Substitutions at the interface between a nanobody and a truncated hemoglobin

The starting design was a 122-residue nanobody modelled against a largely helical face of its target, a group 1 truncated hemoglobin from Actinomycetes. Every structure and binding effect described here was computed rather than measured.

Target sequence: MSTTLERLGGERTVSAVVTRFYAKALADPRLAGYFHGTNIELLRRHQTELFVAALTGDASRREPAESDNSLPGIHHDEYDLVIGYLADALRESSVEEDLLSGVLFVLAPLARDVTTVPAVPG

Starting nanobody sequence: QVQLVESGGGLVQAGGSLRLSCAASGLIFRDVSLGWFRQAPGKEREFVAAISRGGSTNYADSVKGRFTISRDNSKNTQYLQMNSLKPEDTAVYYCAALVFRRRGGSTATIYWGQGTQVTVSS

Backbone model:
Amino acid sequence: MSTTLERLGGERTVSAVVTRFYAKALADPRLAGYFHGTNIELLRRHQTELFVAALTGDASRREPAESDNSLPGIHHDEYDLVIGYLADALRESSVEEDLLSGVLFVLAPLARDVTTVPAVPG
Amino acid sequence: QVQLVESGGGLVQAGGSLRLSCAASGLIFRDVSLGWFRQAPGKEREFVAAISRGGSTNYADSVKGRFTISRDNSKNTQYLQMNSLKPEDTAVYYCAALVFRRRGGSTATIYWGQGTQVTVSS
């Protein structure tokens, strides 16, 4: 029985998708400000780890303290931009539409946290 | 104006079954991918199941073999059949629809319902 991660092409594909996503987000003035002062390399690695965990069904790695409390997050109007750029990045990684939609649903809860960098190295 | 409305929630004893329905206005389900999420008190919203336009399904590991997502495009409705319910399945269940369109630079949008309560008593 293959995981969503395995069907997608493994962690290498996820890393490519995350890299493409941040390239798009940093180029969009509506989103770029969220990344001021952010270590983009660390952010990309952190998000790759979160996406891998979500796509294997291992959501237990997520920290519950960042759930719905006043998190510095993307405004509701910008959430569609994040979802759209994730979709674009998946298409550019040659992910077919049926799998792409399943992947987006699995990753949707994480889309609000794309600007969050962990405080500790790790 | 898109609205998703869930129904079929309620109280059920452990081991029982419920069938959730989701109907839409302002959106034609045939053209979109559909999903179900849930959120227990004090926890983050989590993925439960998805079904693509082409009928491909994907499930969270915690519900695999017990839950079945389906769609009836002629009735503009999707369903979540929940069997062998456990107290751990207690949550608010949300319908979701993923729409691919090119508007304002975004190529994808997720619409959410208001949720229906499912309570599984031991």
């Amino acid at each position: 029985m293959s995981t969503t991660l395995e069907r997608l092409g493994g962690e290498r594909t996820v890393s490519a998708v995350v890299t493409r996503f941040y390239a798009k987000a940093l180029a969009d003035p509506r989103l770029a400000g969220y990344f001021h002062g952010t270590n983009i390399e660390l952010l990309r690695r952190h998000q790759t780890e979160l996406f891998v965990a979500a796509l294997t069904g291992d959501a237990s790695r997520r920290e519950p303290a960042e759930s719905d409390n006043s998190l510095p997050g993307i405004h509701h109007d910008e959430y569609d931009l994040v979802i759209g750029y994730l979709a674009d990045a998946l298409r550019e990684s040659s992910v077919e539409e049926d799998l792409l939609s399943g992947v987006l649903f699995v990753l949707a809860p994480l889309a609000r946290d794309v600007t969050t960098v962990p405080a500790v190295p790790g | 104006q898109v609205q998703l409305v869930e129904s079929g929630g309620g109280l059920v004893q452990a081991g029982g079954s419920l069938r959730l329905s989701c109907a839409a206005s302002g959106l034609i389900f045939r053209d979109v991918s559909l999903g179900w999420f849930r959120q227990a008190p004090g926890k983050e919203r989590e993925f439960v199941a998805a079904i693509s336009r082409g009928g491909s399904t994907n499930y969270a590991d915690s519900v695999k073999g017990r839950f079945t997502i389906s769609r009836d495009n002629s009735k503009n409705t999707q369903y979540l059949q929940m069997n062998s319910l456990k107290p751990e399945d207690t949550a608010v269940y949300y319908c979701a629809a993923l729409v691919f369109r090119r508007r304002g630079g975004s190529t994808a949008t997720i619409y959410w319902g208001q949720g229906t309560q499912v309570t599984v008593s031991s």

Residues are numbered sequentially along each chain, not by an antibody scheme. The binder's framework residues Phe37 and Phe47, with Ala50 of CDR2 and Leu98 of CDR3, gathered around target Phe105. CDR2 also hydrogen-bonded to target Asp98, while CDR3 reached across the helix bearing target Asp80, Ile83 and Asp88. Each round applied substitutions to the best design so far, the incumbent, and they were carried forward only if the variant displaced it.

Round 1 tested S52N/S106E. Binder Ser52 had hydrogen-bonded to target Asp98, and binder Ser106 to the backbone of target Asp80. The calculation gave reason to expect much weaker binding. The asparagine only grazed the target, while the glutamate formed a salt bridge with target Arg91 but lay near target Asp88. Lost hydrogen bonds and charge repulsion probably outweighed the new bridge.

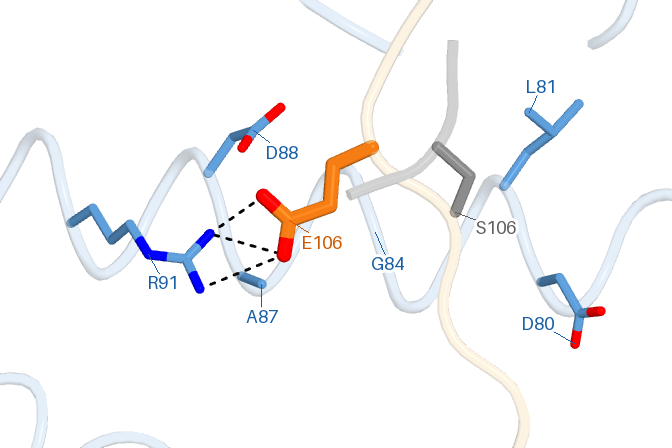
S106E near target Asp80, Asp88 and Arg91, with the old side chain gray, the new one orange and target residues blue. Only one of the repeated predictions is pictured each time, with dashes for its possible hydrogen bonds; the text follows the consensus of the predictions, so the two can differ.

Round 2 introduced S33D/I110T, replacing a serine bonded to target Ser101 and an isoleucine resting on target Ile83. The predicted verdict was strongly destabilizing for binding. No reliable pose emerged, so there were no new contacts to interpret. Burying a carboxylate or losing nonpolar surface could each have contributed.

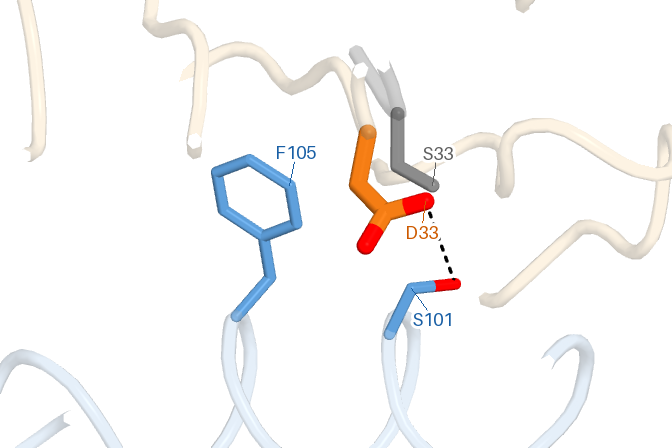
S33D beside target Ser101 and Phe105.

Round 3 made the single substitution F100L in CDR3, where the phenylalanine had lain against target Leu100, Ser101 and Leu104. In this variant the binder's predicted hold was stronger, and it became the incumbent. The leucine met target Glu97 and Leu100, and the backbones of binder Arg101 and Thr107 gained hydrogen bonds to target Arg91. A smaller hydrophobic side chain may have let the loop settle against that arginine.

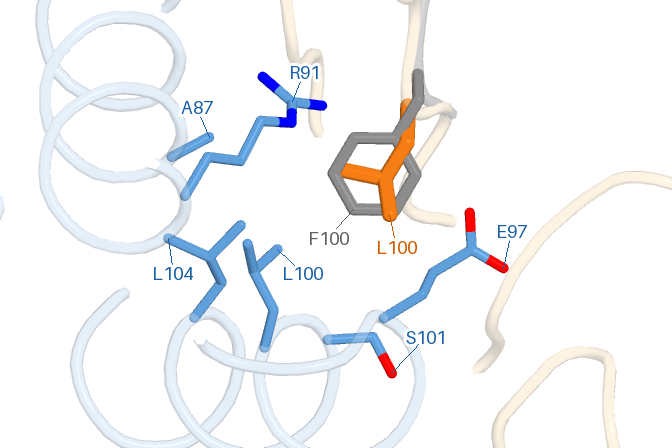
F100L among target Arg91, Glu97, Leu100 and Leu104.

Round 4 examined N58S/I110V. Binder Asn58 had only brushed target Thr4, Gly102 and Val106, whereas binder Ile110 pressed on target Ile83. The computed estimate was that the pair greatly weakened binding. The pose shifted, both new side chains made only glancing contact, and binder Arg101 lost its bond to target Arg91. Valine may have been too short to maintain the packing.

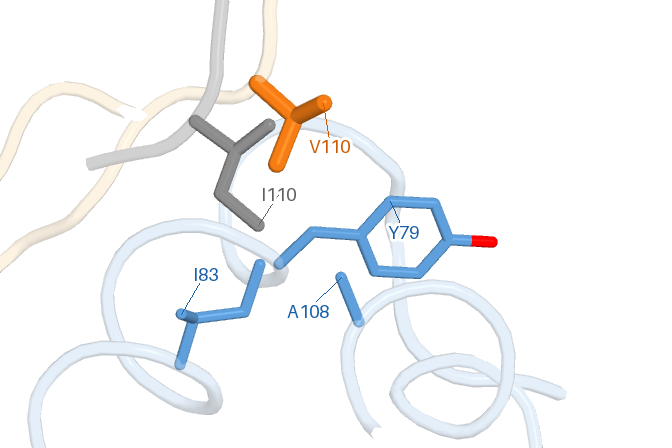
I110V with target Tyr79, Ile83 and Ala108.

Round 5 tested S106T/T107D in CDR3. The serine had bonded to the backbone of target Asp80, and the threonine to target Asp88, Arg91 and the Gly84 backbone. The resulting binder was predicted to be far weaker than the incumbent. Binder Thr106 merely skimmed target Leu81, and binder Asp107 kept no consistent contact. An acid was probably a poor replacement for a hydroxyl that could donate a hydrogen bond to target Asp88.

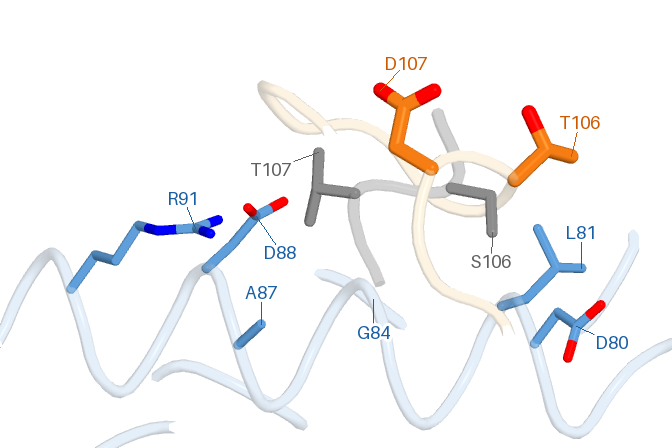
S106T and T107D along target Asp80, Gly84, Asp88 and Arg91.

Round 6 combined S33L/L34F/S106D. Binder Ser33 had contacted target Ser101 and Phe105, binder Leu34 had scarcely reached that ring, and binder Ser106 had bonded to the target Asp80 backbone. There was reason to expect far weaker binding, and the complex could not be placed with confidence. Removing both hydroxyls while adding an acid near target Asp80 was a plausible cause.

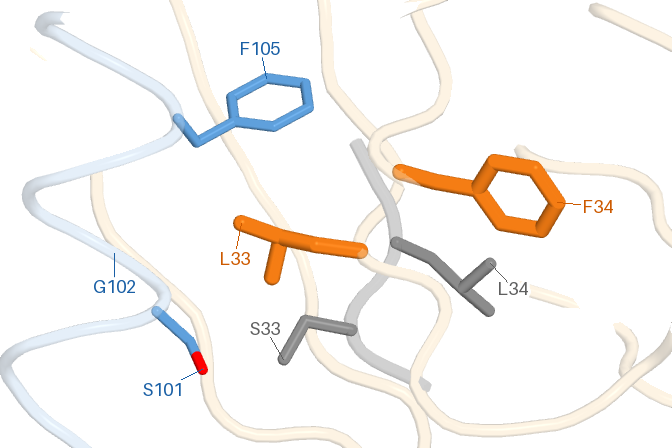
S33L and L34F near target Ser101, Gly102 and Phe105.

Round 7 introduced L100Y/T109K. The leucine had packed against target Glu97 and Leu100, and the threonine had lightly touched target Asp80. The change was computed to be severely destabilizing for binding. The tyrosine engaged target Ala87 and Arg91, and the lysine paired with target Asp80, but binder Arg101, Ser106 and Thr107 all lost hydrogen bonds. The new interactions apparently came at the expense of the loop's existing fit.

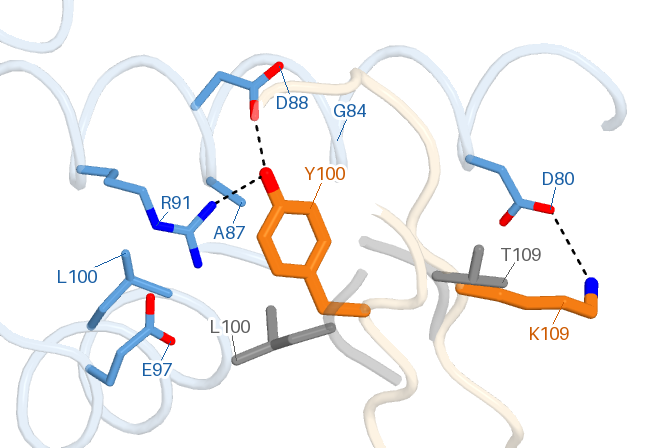
L100Y and T109K with target Asp80, Ala87, Arg91 and Glu97.

Round 8 tested G35W/T109K, at positions that had made only marginal contact with target Phe105 and Asp80, respectively. The variant's modelled hold on the target was weaker. The tryptophan covered target Phe105, Ala108 and Pro109, but the pose moved and binder Ser33 and Phe37 left target Phe105. The lysine formed no salt bridge here. The indole may have displaced its neighbours from a surface they already occupied.

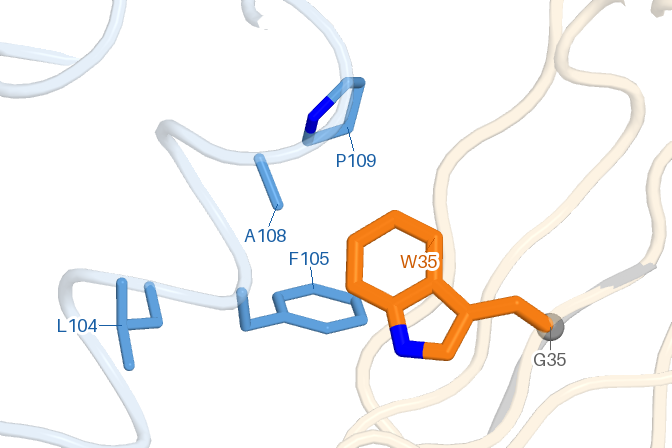
G35W against target Phe105, Ala108 and Pro109, with the old binder superimposed on the new pose.

Round 9 combined L34F/R53K/S56E. The CDR1 leucine had grazed target Phe105, while in CDR2 the arginine had formed a salt bridge with target Glu97 and the serine a hydrogen bond with target Asp98. The prediction was that binding strengthened, and all three substitutions were kept. The phenylalanine remained peripheral and the lysine preserved the bridge. The glutamate paired with target Arg7, and binder Asn58 gained a bond to target Thr4. These additions may have offset the glutamate's proximity to target Glu96 and Asp98, although no substitution was tested alone.

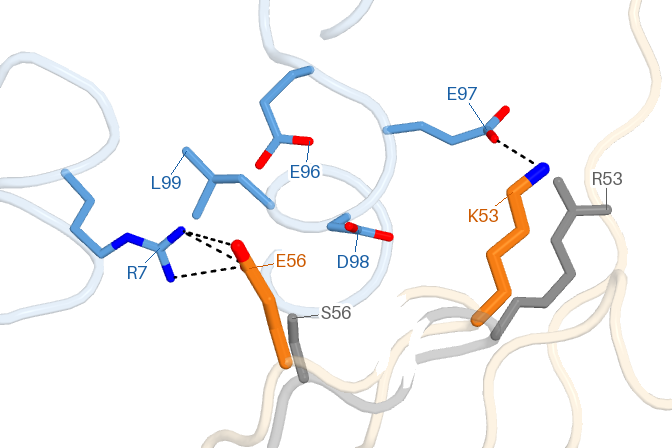
S56E and R53K facing target Arg7, Glu96, Glu97 and Asp98.

Round 10 examined G54H/I110F. The glycine backbone had bonded to target Asp98, and the isoleucine had rested on target Ile83. The binder bearing this pair was predicted to be stronger than the incumbent and replaced it. The histidine both bonded to and packed against target Asp98, while the phenylalanine spanned target Ile83, Leu104, Phe105 and Ala108. The larger ring plausibly filled a hydrophobic patch between the helices, though either substitution could have supplied the gain.

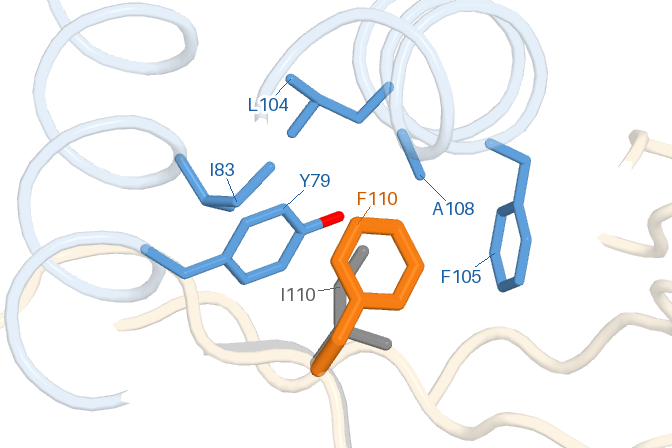
I110F among target Ile83, Leu104, Phe105 and Ala108.

Round 11 tested S52N/A108T. Binder Ser52 had bonded to and leaned on target Asp98, and binder Ala108 had lain against target Ile83. Binding was expected to be much weaker. In a shifted pose, the asparagine bonded to the target Asp98 backbone, the threonine still met target Ile83, and binder Lys53 lost its salt bridge. One or both sites may have lacked room for a larger residue.

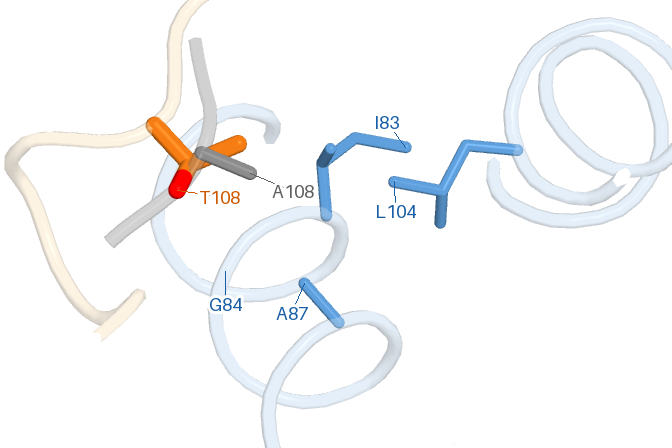
A108T beside target Ile83, Gly84, Ala87 and Leu104.

Round 12 introduced F34L/G35R at two CDR1 positions on the fringe of target Phe105. The computed verdict was a large destabilization of binding. Neither new side chain engaged the target appreciably, and the binder moved, drawing its Phe37 away from target Phe105, Ala108 and Pro109 toward Tyr79. The resemblance to round 8 suggested that bulk at binder position 35 disturbed the framework contacts.

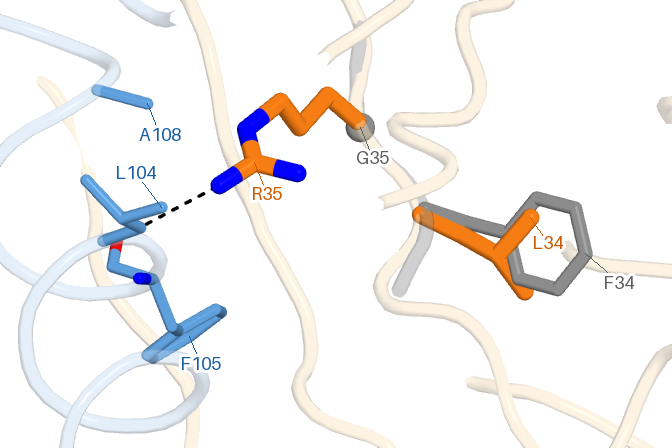
G35R and F34L near target Leu104, Phe105 and Ala108, with the old binder superimposed on the new pose.

Round 13 paired S33R/F34L. The serine had packed against target Phe105, which the phenylalanine scarcely touched. In this variant the predicted hold was weaker. The arginine formed a salt bridge with target Asp98 and contacted target Ser101, Gly102 and Phe105, but binder Ser52 released target Asp98 and binder Phe47 left target Val106. The arginine seemed to compete for a partner that CDR2 already held.

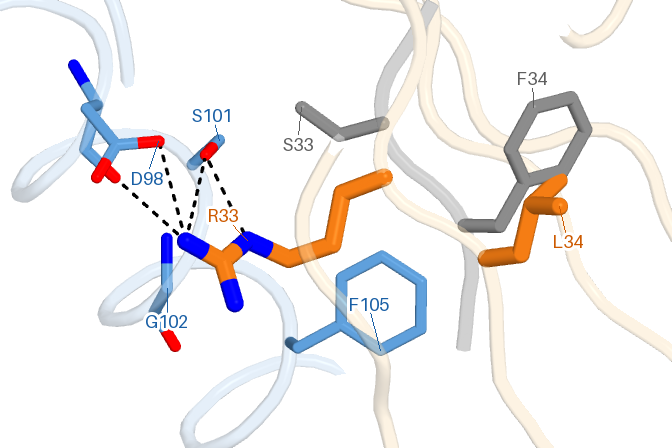
S33R and F34L with target Asp98, Ser101 and Phe105.

Round 14 tested L98F/F110K. Both original residues had lain against target Leu104 and Phe105, with the leucine also reaching target Ser101 and the phenylalanine target Ile83 and Ala108. The pair was predicted to weaken binding greatly, and no dependable pose was obtained. A charge on this nonpolar patch was probably costly, and crowding at binder position 98 may have added to it.

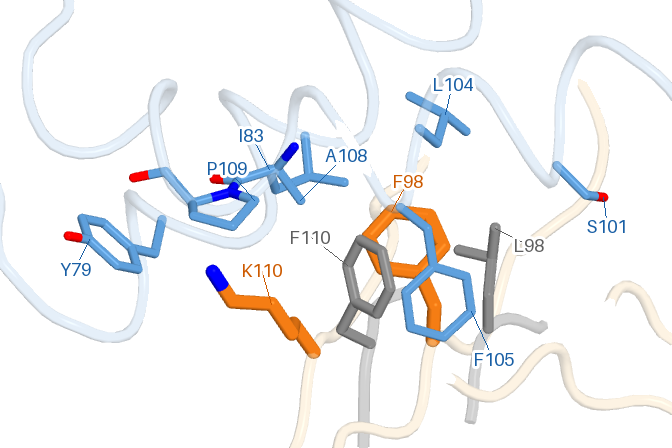
F110K and L98F over target Ile83, Leu104, Phe105 and Ala108.

Round 15 combined A96F/R101W/S106N in CDR3. The alanine had brushed target Phe105, the arginine backbone had bonded to target Arg91, and the serine to the target Asp80 backbone. This binder was computed to be far weaker than the incumbent. All three larger residues made only faint contact, and both hydrogen bonds disappeared, which probably outweighed new packing between binder Thr107 and target Asp88.

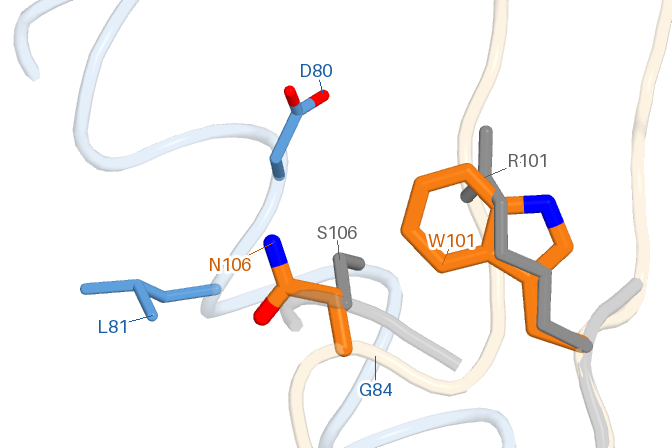
S106N and R101W, shown with target Asp80, Leu81 and Gly84.

Round 16 introduced S33D/S52D/L98D. Binder Ser33 and Leu98 had both touched target Phe105, and binder Ser52 had bonded to target Asp98. There were grounds to expect a large loss of binding. No credible arrangement was found, but carboxylates beside an aromatic ring and an existing acid would presumably have incurred both desolvation and repulsion.

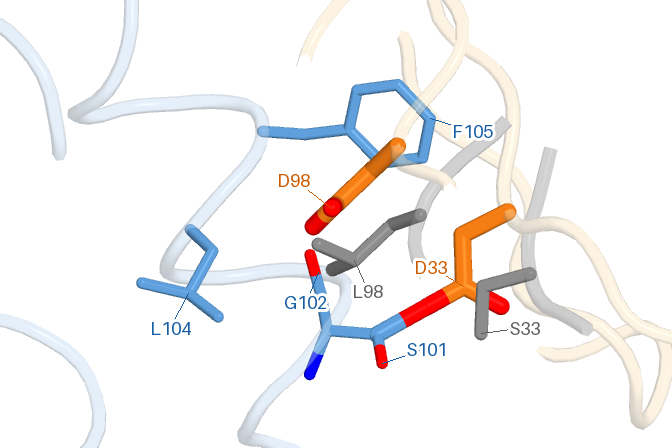
L98D and S33D near target Ser101, Leu104 and Phe105.

Round 17 examined N58Q/L98V/L100F. Binder Asn58 had been peripheral, while the first leucine had contacted target Ser101, Leu104 and Phe105, and the second target Glu97 and Leu100. The change was predicted to be strongly destabilizing for binding. The glutamine reached target Gly102, but the valine retained only target Phe105. The restored phenylalanine resumed its original contacts, and the CDR3 backbone bonds to target Arg91 were lost, supporting the interpretation of round 3.

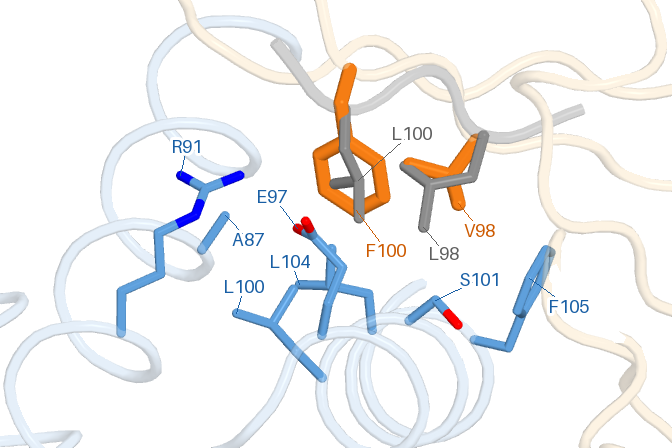
L100F and L98V among target Arg91, Leu100, Leu104 and Phe105.

Round 18 tested G35R/K53H/L98Y. The glycine had bordered target Phe105, the lysine had paired with target Glu97, and the leucine had covered target Ser101, Leu104 and Phe105. The variant's computed hold was far weaker, and its pose remained uncertain. Crowding around target Phe105 and loss of the lysine's charge were possible causes that could not be separated.

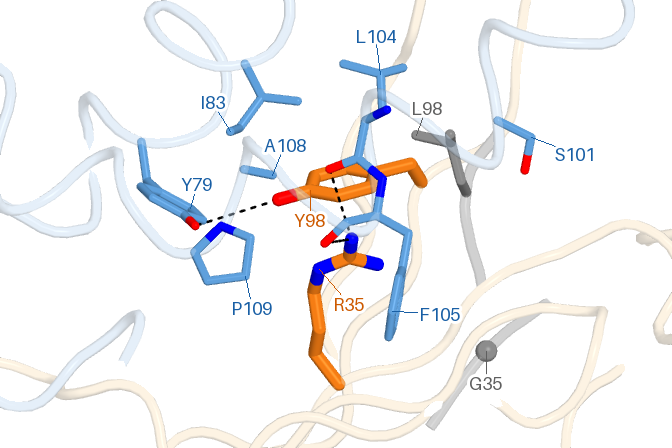
L98Y and G35R with target Ser101, Leu104, Phe105 and Pro109.

The best design overall was the incumbent established in round 10, carrying L34F/R53K/G54H/S56E/F100L/I110F. It was predicted to bind far better than the starting design, with a confidently modelled interface.

Final nanobody sequence: QVQLVESGGGLVQAGGSLRLSCAASGLIFRDVSFGWFRQAPGKEREFVAAISKHGETNYADSVKGRFTISRDNSKNTQYLQMNSLKPEDTAVYYCAALVLRRRGGSTATFYWGQGTQVTVSS

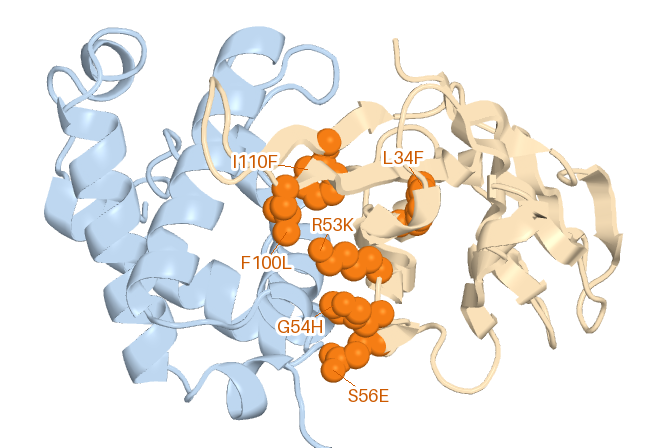
The final complex, with the target pale blue, the binder pale orange and side chains that differ from the start as orange spheres.

Taken together, the predictions favored hydrophobic cover for target Phe105 and the adjoining Ile83, Leu104 and Ala108. The binder supplied it through aromatic rings at positions 37, 47 and 110 and leucine at 98, with small residues at 33, 35 and 50. At binder position 100 leucine was preferred to phenylalanine, the only preference isolated by a single substitution; the others were inferred from combinations.

The favored polar contacts lay on either side of this core. In CDR2, binder Ser52 and His54 offered hydrogen bonds to target Asp98, a positive residue at 53 met target Glu97, and glutamate at 56 reached target Arg7. In CDR3, the small hydroxyl residues Ser106 and Thr107, together with the Arg101 backbone, held the target helix from Asp80 to Arg91. The predictions argued against bulk at binder positions 33 and 35, acids at 33, 98, 106 and 107, and short or charged residues at 110. They did not favor new contacts, even salt bridges, that displaced the packing around target Phe105 or the hydrogen bonds of CDR3.